Designing a minibinder for an antitoxin SocA-like Panacea domain

The target is the antitoxin SocA-like Panacea domain-containing protein from Lactobacillaceae.

Target sequence: MSMMELSKHVLNVGRNCGVTNLQLQKVMYFTLKDYLKDEGESEFIEKLYDKPFETWQYGPVVPDLYYRYSGNGSMTINDEGKYNNKYSIFDKAIKKYLSEDVFELVERSHQEKFWKEHQGENQERDEYTLDDIIGE

Starting binder sequence: NREREERERLARRILEIIYNVVERSESSDSYGFRSAAIIARELMDNEDPEDAGAELVEGFVRYFVKKYGKELIELAPNEEDKKALEEYIKLLEQ

Predicted starting complex, target first:
Amino acid sequence: MSMMELSKHVLNVGRNCGVTNLQLQKVMYFTLKDYLKDEGESEFIEKLYDKPFETWQYGPVVPDLYYRYSGNGSMTINDEGKYNNKYSIFDKAIKKYLSEDVFELVERSHQEKFWKEHQGENQERDEYTLDDIIGE
Amino acid sequence: NREREERERLARRILEIIYNVVERSESSDSYGFRSAAIIARELMDNEDPEDAGAELVEGFVRYFVKKYGKELIELAPNEEDKKALEEYIKLLEQ
């Protein structure tokens, strides 16, 4: 289980509509946030979260995933991904967030306490813990 | 082509209007305007206009004008900017 593997799952779920790098990052973030608010920090999610989101200017981003998919710039990622049944529990949330405007998701992430608190201090890219994603 | 270049030029003009409005109006309470100031500054600071960034600019401007267009027109500092925003909204409705 890994964030990389989840990213390929999201790309596959969205393969018919196209998924951009920015969209991928936001969809993964809010999908995990929904799960964490509903189910809490399970052993499953703890193992899945092997690479954290960071506080970037366009909201939460997993850097290794951003750079992996950066070859297309801001355009649709040219990768159909790979569906994995272990992540099928996320499919409803993934489809929901893929249908939203990506800038609505960015705006929503900018309103979160953790993101705001980590923008005013030296412009550091700070890592989200699972508790930070839940946000209380 | 010429239509694409005109759309890109127009979107960047609207982006500048958005930035100027949200920057002056961000005195407090609209998180949409605070978010927009950050996004617009980042988009304007990108010095590679021939890169795929033009699509990102157009995407943001269309989003923001659809959501906040009325507020933008009310807050625009002069008649030229209000008219540009009104014309852009008409294009989006087509």
């Amino acid at each position: 289980m890994s964030m990389m593997e989840l990213s390929k799952h999201v790309l596959n779920v969205g393969r018919n509509c196209g998924v951009t790098n920015l969209q991928l990052q936001k969809v993964m973030y809010f999908t995990l946030k929904d799960y964490l608010k509903d189910e809490g920090e399970s052993e499953f999610i703890e193992k899945l979260y092997d690479k954290p989101f960071e506080t970037w200017q366009y909201g939460p981003v997993v850097p290794d995933l951003y750079y992996r998919y950066s070859g297309n710039g801001s355009m649709t990622i040219n990768d159909e991904g790979k569906y994995n049944n272990k992540y099928s529990i996320f499919d409803k949330a993934i489809k929901k967030y893929l249908s939203e405007d990506v800038f609505e998701l960015v705006e929503r992430s900018h309103q979160e306490k953790f993101w705001k608190e980590h923008q005013g201090e030296n412009q550091e890219r700070d890592e989200y813990t699972l508790d930070d994603i839940i946000g209380e | 082509n010429r239509e694409r270049e005109e759309r890109e030029r127009l979107a960047r003009r609207i982006l500048e209007i958005i930035y100027n409005v949200v920057e002056r109006s961000e005195s407090s309470d609209s998180y949409g305007f605070r978010s927009a100031a950050i996004i617009a500054r980042e988009l304007m600071d990108n010095e590679d206009p021939e890169d795929a960034g033009a699509e990102l600019v157009e995407g943001f401007v269309r989003y923001f004008v659809k959501k906040y267009g009325k507020e933008l027109i009310e807050l625009a500092p002069n008649e030229e900017d209000k008219k540009a925003l009104e014309e852009y909204i008409k294009l989006l409705e087509q």

All structures and binding effects described here are predicted by computation, and none has been measured.

What does Y63→W do in the binder's third helix, where the tyrosine lies against the target's D101, F103 and E104 and hydrogen-bonds to E104 and E107?

Prediction: The mutation is expected to enhance affinity, and this variant becomes the parent sequence. Tryptophan keeps the hydrogen bond to E104 and rests against D101, F103, E104 and E107, though it no longer bonds to E107. Its broader ring may cover this patch more fully while still offering an NH group to a glutamate. Elsewhere, binder Y31 loses its packing with target Q111, and binder I39 with target H110.

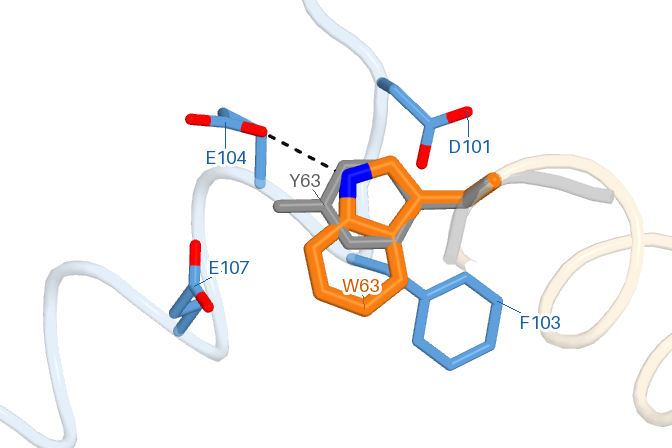
Y63→W beside target D101, F103, E104 and E107, with the old side chain in gray, the new one in orange and target residues in blue. Here and below, any dashes link polar atoms that lie close in one sampled model; the text goes by what most predictions agree on, which may be fewer bonds.

Binder K67, also in the third helix, forms salt bridges with target E104 and E107. How does K67→Y fare?

Prediction: The variant ranks far worse and is dropped. Its placement on the target is too uncertain for new contacts to be described. A neutral tyrosine cannot replace lysine's positive charge between the glutamates, which is a likely cause.

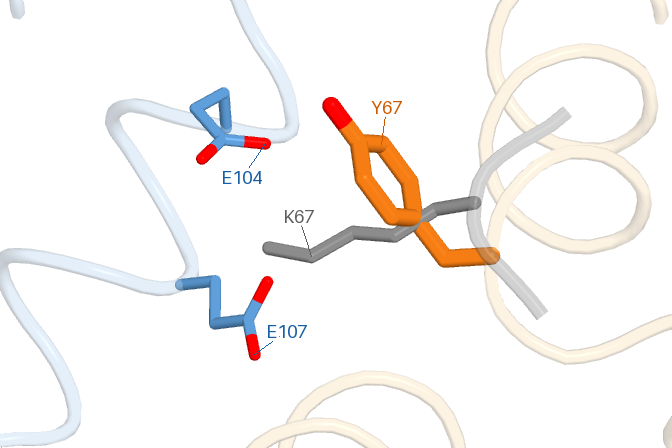
K67→Y with target E104 and E107.

In the same helix, binder L56 touches target S74 and F103, and binder Y68 hydrogen-bonds to target E107. What follows from L56→F + Y68→F?

Prediction: Predicted affinity decreases sharply, so the parent sequence stays. F56 reaches target L22 and Y58 as well as S74 and F103, but F68, lacking a hydroxyl, only grazes E107. Binder I39 also loses target V106, and binder E42 loses Q57. The missing hydrogen bond or a shift forced by the bulkier F56 could be responsible, and the pair does not separate them.

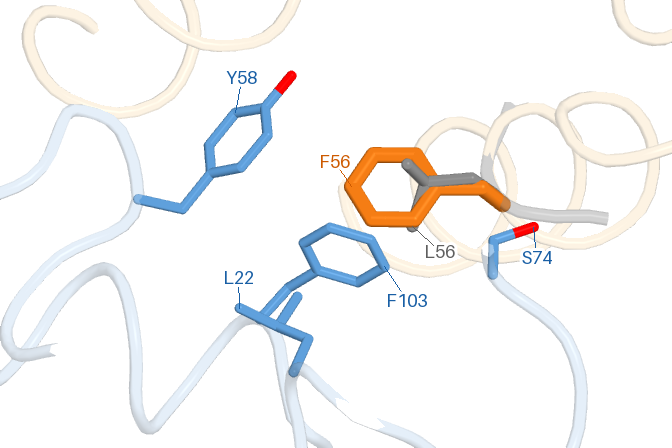
L56→F with target L22, Y58, S74 and F103.

What about I39→V + E42→A in the binder's second helix? I39 sits against target Y58, F103 and V106, while E42 touches Q57 and Y58 and hydrogen-bonds to Q57 and Q123.

Prediction: The pair is predicted to strengthen binding and joins W63 in the parent sequence. V39 retains Y58 and F103, and A42 still touches Q57 and Y58 without the hydrogen bonds. Binder L43 now meets target Y58, Y31 meets Q111 and Y68 packs against E107, although binder I38 loses H110. Shorter side chains may let the helix settle more comfortably around Y58, but neither mutation can be credited alone.

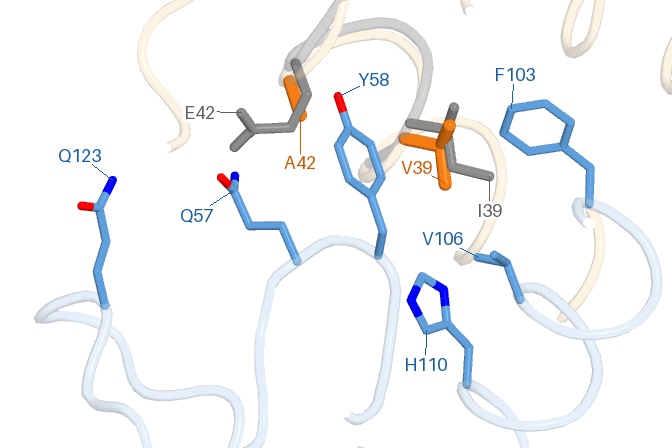
I39→V + E42→A with target Q57, Y58, F103, V106, H110 and Q123.

Binder P49, in a loop, touches target W56 and R125 and makes a backbone hydrogen bond to Y66, while binder G59, in the third helix, just brushes target F103. What is the effect of P49→G + G59→Q?

Prediction: The variant ranks level with the parent sequence, which is retained. G49 has no lasting contact with the target, while Q59 lies against F103. Binder Y31 and I38 both pick up target H110, with Y31 hydrogen-bonding to its backbone. Gains and losses might cancel, or each might matter little.

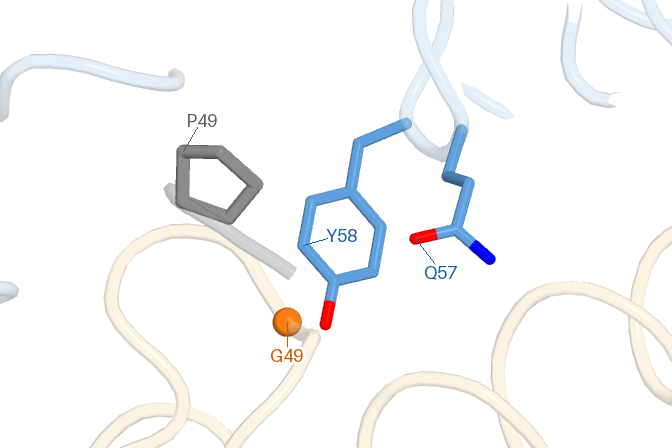
P49→G with target Q57 and Y58, the old binder superimposed on the new pose.

How does G59→Q behave alone, replacing the binder glycine that skims target F103?

Prediction: Predicted affinity is essentially unchanged, and the mutation is not kept. Glutamine again rests against F103. There appears to be room for a side chain here, but this polar one brings no evident benefit.

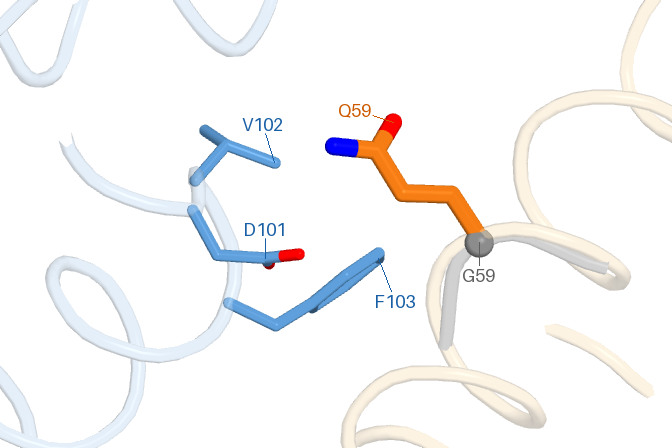
G59→Q with target D101, V102 and F103.

Binder N78 lies in a loop and makes no consistent contact with the target. What does N78→S do?

Prediction: The ranking hardly moves, and N78 stays. Serine makes no consistent contact either, as might be expected from an exchange of small polar residues away from the interface.

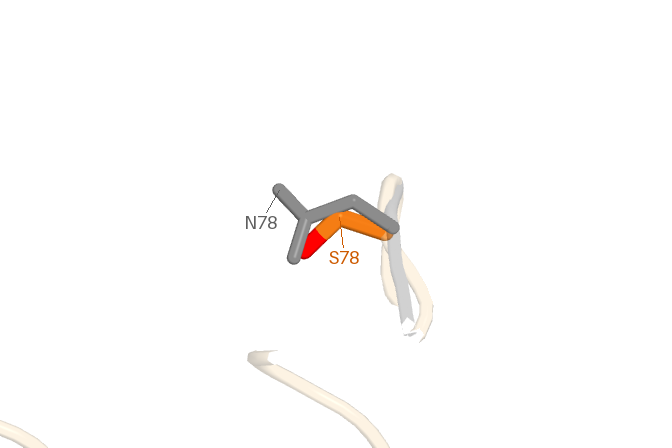
N78→S, with no target residue near enough to show.

In the second helix, binder V39 contacts target Y58 and F103, and binder L43 contacts Y58. What comes of V39→A + L43→F?

Prediction: This combination is expected to reduce affinity greatly and is set aside. A39 loses both aromatic partners and only brushes target H110, while F43 still meets Y58. Binder S35 loses its hydrogen bond to H110 and Y68 its packing with E107, though binder K67 gains packing with E104. Alanine may be too short to fill the space by Y58 and F103, but the larger F43 could also be displacing the helix.

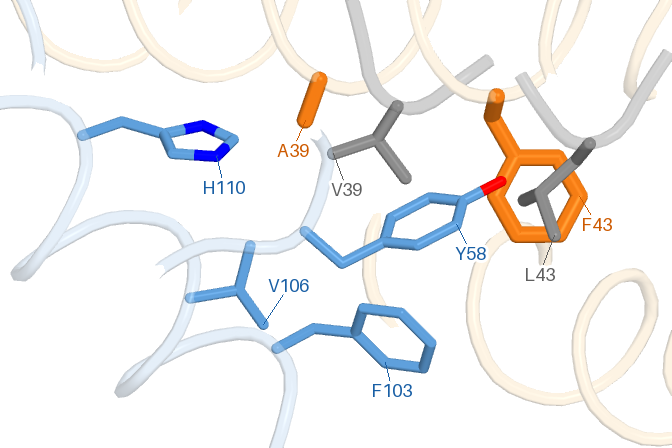
V39→A + L43→F with target Y58, F103, V106 and H110.

Binder I38, in the second helix, leans on target W115. How does I38→V compare?

Prediction: It ranks about as well as the parent sequence, which stays in place. Valine keeps W115 and also touches target Q57 and H110. Either branched hydrophobic side chain seems adequate here, and the longer list of neighbors brings no advantage.

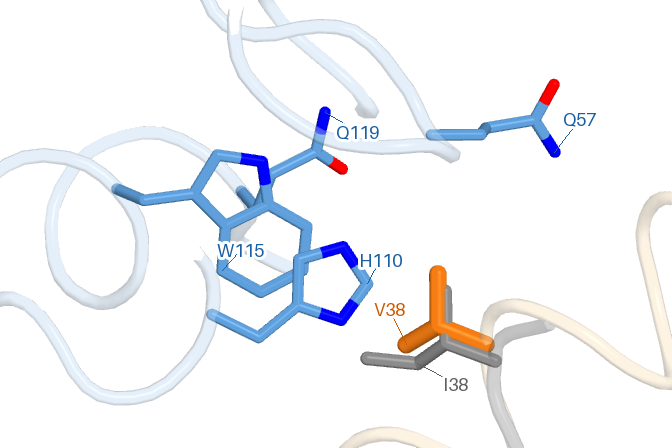
I38→V with target Q57, H110, W115 and Q119.

What happens with I38→V + G59→Q, where the binder's isoleucine meets target W115 and its glycine lightly touches F103?

Prediction: No appreciable change in affinity is expected, and neither mutation is adopted. V38 contacts Q57, H110 and W115, and Q59 contacts F103, just as each does separately. Together they remain neutral.

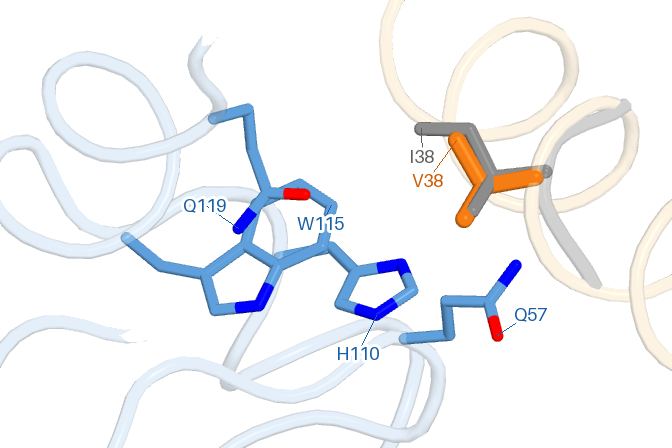
I38→V with target Q57, H110, W115 and Q119.

Binder N46 is a loop residue with no persistent target partner. What does N46→Q bring?

Prediction: Predicted binding stays much as it is, so the parent sequence is unchanged. The longer amide side chain finds no partner either. Binder I38 regains contact with target H110, to no apparent effect.

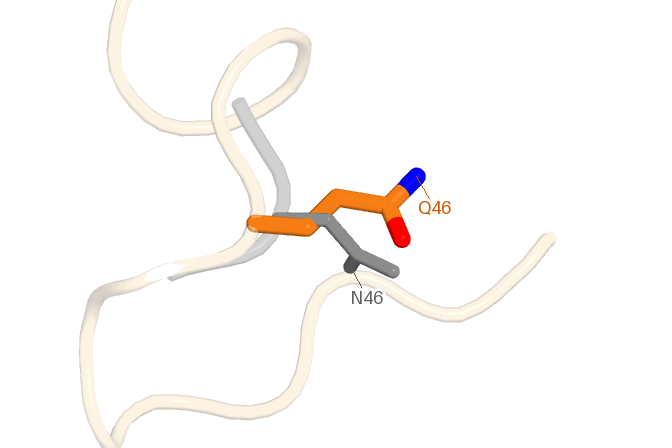
N46→Q, with no target residue close enough to be drawn.

Binder A42 sits against target Q57 and Y58, and binder Y68 both touches and hydrogen-bonds to target E107. How does A42→V + Y68→N turn out?

Prediction: The variant ranks lower and is not carried forward. V42 keeps Q57 and Y58, but N68 has no stable target contact, and binder L43 loses Y58. Asparagine is probably too short to reach E107, and the branched valine may push the second helix off Y58. Either could account for the decline.

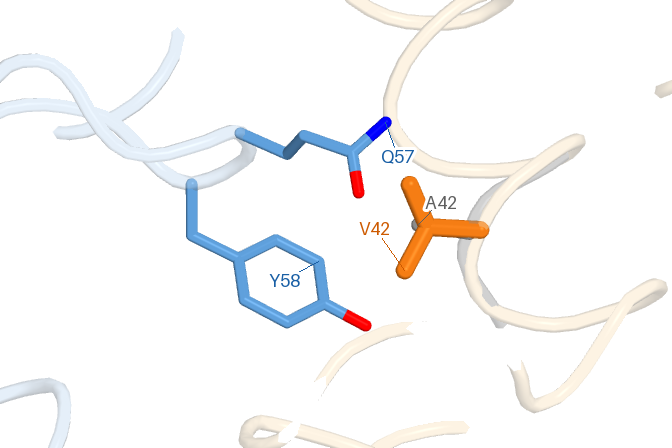
A42→V with target Q57 and Y58.

What does P49→G do by itself, given the binder proline's contacts with target W56 and R125 and its backbone hydrogen bond to Y66?

Prediction: The variant and the parent sequence rank alike, and proline is retained. Glycine keeps none of those contacts steadily. Since no second mutation is present to compensate, they seem to contribute little to predicted affinity.

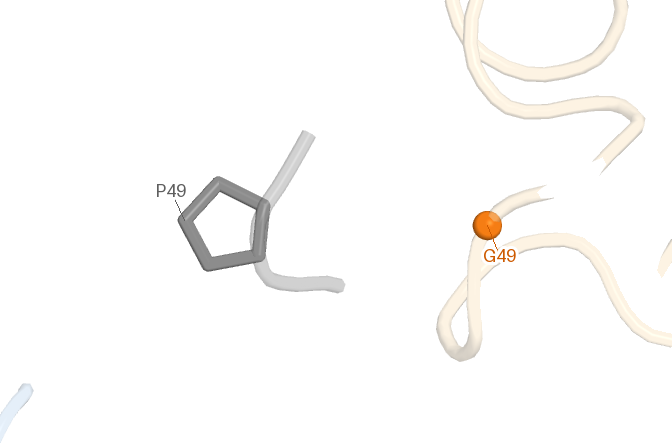
P49→G with the old binder overlaid on the new pose and no target residue near enough to show.

In the second helix, binder G32 grazes target E107 and binder I38 rests on W115. What is the result of G32→A + I38→V?

Prediction: Predicted affinity holds roughly steady, and the pair is not kept. A32 still only skims E107, and V38 again meets Q57, H110 and W115. Alanine generally suits a helix better than glycine, but no benefit shows here.

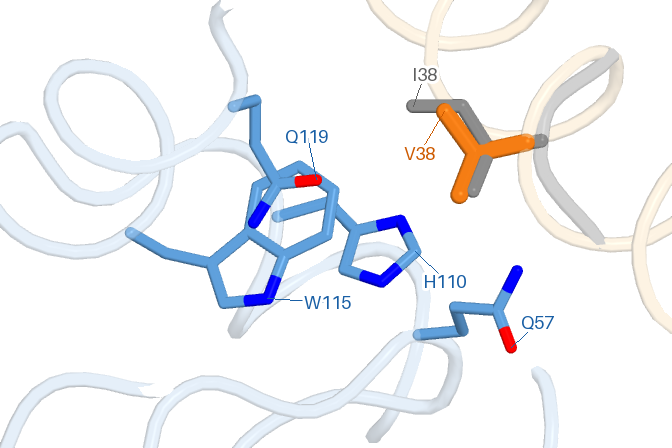
I38→V with target Q57, H110, W115 and Q119.

And Y31→P + S35→H in that helix? Binder Y31 touches target Q111 and bonds to it through the backbone, while binder S35 lies against E107 and H110 and hydrogen-bonds to H110.

Prediction: These mutations are predicted to weaken binding, so the parent sequence stands. P31 keeps only the backbone hydrogen bond to Q111. H35 touches H110 but loses both the bond to it and the contact with E107, and binder A42 loses target Q57. Histidine may be too bulky for a spot that suits serine, though proline could also disturb the helix.

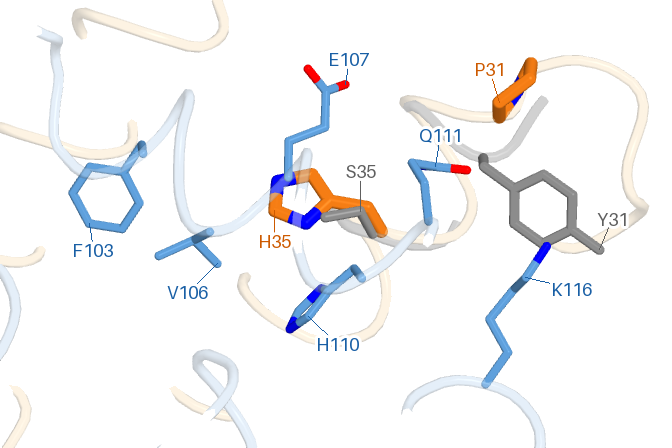
Y31→P + S35→H with target F103, V106, E107, H110, Q111 and K116.

Binder W63 covers target D101, F103, E104 and E107 and hydrogen-bonds to E104. What does the reversion W63→Y do in the present parent sequence?

Prediction: The ranking is practically the same, and W63 stays. Tyrosine contacts D101, F103 and E104 and restores the hydrogen bond to E107 alongside that to E104. Tryptophan's earlier advantage is not seen with V39 and A42 present, and the contacts do not explain why. Either ring appears suitable in this setting.

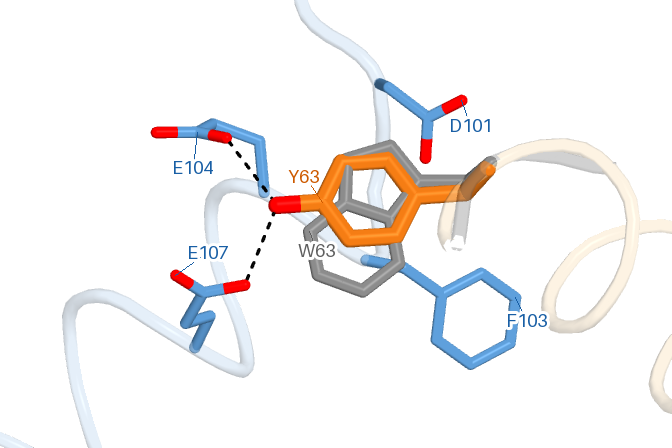
W63→Y with target D101, F103, E104 and E107.

Binder F60, in the third helix, sits against target F103. How does F60→M fare?

Prediction: Predicted affinity decreases, and phenylalanine is kept. Methionine still touches F103, so the partner is the same. A rigid aromatic ring probably fits against the target's ring better than a flexible chain does, and it may also support the binder's own helix packing.

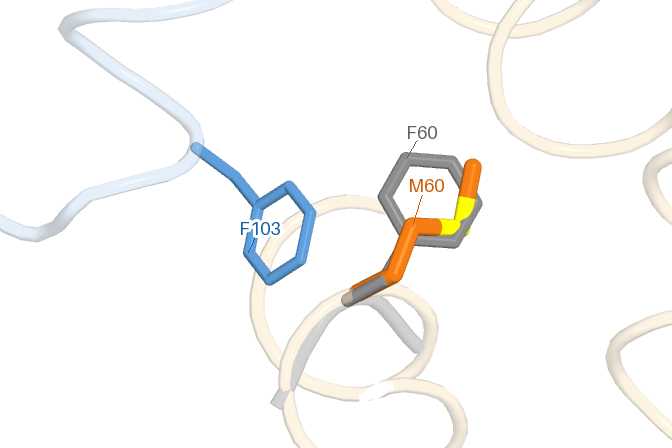
F60→M with target F103.

What follows from I38→V + D51→E, where binder I38 contacts target W115 and the binder's loop residue D51 just reaches target Y66?

Prediction: Binding is expected to be much the same, and the parent sequence is retained. V38 has its usual neighbors, Q57, H110 and W115, while E51 only brushes Y66 and S74. Lengthening the acidic side chain seems to create no firm interaction.

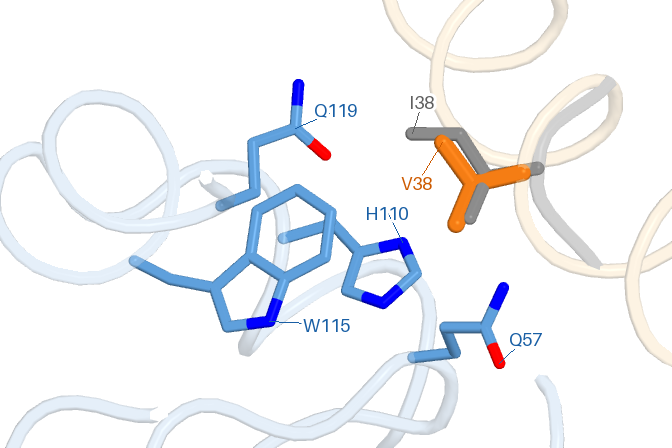
I38→V with target Q57, H110, W115 and Q119.

Binder Y31 contacts target Q111 and makes a backbone hydrogen bond to it, and binder G59 skims target F103. What does Y31→A + G59→Q do?

Prediction: The variant ranks on a par with the parent sequence and is not adopted. A31 preserves the backbone bond without the ring's packing, and Q59 lies against F103. Because G59→Q is neutral alone, the tyrosine ring appears dispensable. This suggests that the decline with Y31→P + S35→H comes from histidine or from proline's constraints rather than from losing that ring.

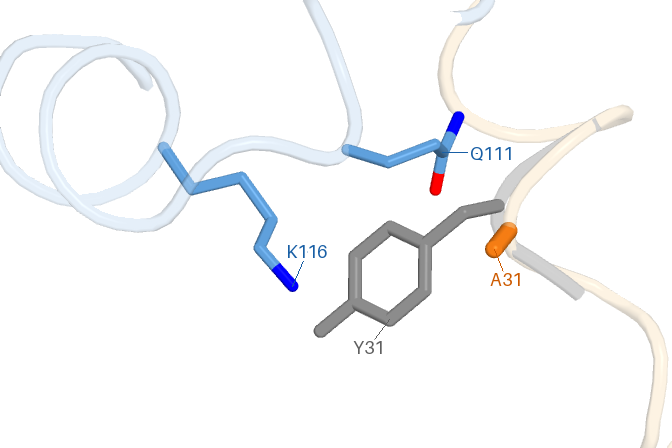
Y31→A with target Q111 and K116.

The best design overall carries I39→V + E42→A + Y63→W. It ranks far better than the starting binder, and its interface is predicted with confidence.

Final binder sequence: NREREERERLARRILEIIYNVVERSESSDSYGFRSAAIVARALMDNEDPEDAGAELVEGFVRWFVKKYGKELIELAPNEEDKKALEEYIKLLEQ

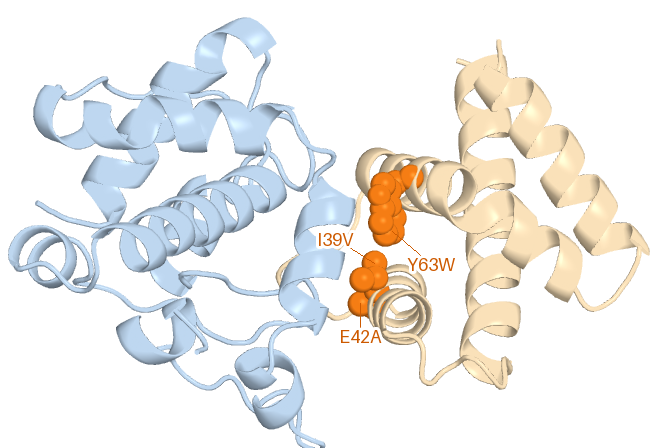
The final complex, with the target in pale blue, the binder in pale orange and the side chains that differ from the start as orange spheres.

For this target, the predictions favor a close hydrophobic fit around its Y58 and F103. The binder's second helix supplies a modest branched side chain at V39, a small one at A42 and leucine at position 43, with valine or isoleucine at 38 against target W115. The third helix surrounds F103 with L56, an aromatic F60 and tryptophan or tyrosine at 63, whose ring also donates a hydrogen bond to target E104.

Beside that patch, the predictions favor a positive K67 between target E104 and E107, the long, hydroxyl-bearing Y68 reaching E107, and a small S35 bonded to H110. The evidence for Y68 and S35 comes only from paired mutations. The binder's loop residues D48 and E50 also meet the target in the final model, at R125 and Y58 respectively among others, but their importance is untested.

The clearest things to avoid, according to the predictions, are trading the charge of K67 for tyrosine and the ring of F60 for methionine. Every variant that enlarges L56, L43, A42 or S35, shrinks V39 to alanine or replaces Y68 also ranks lower, though always with a second mutation present. The changes tried at binder positions 32, 38, 46, 49, 51, 59 and 78, and alanine at 31, make little predicted difference, even where they add contacts.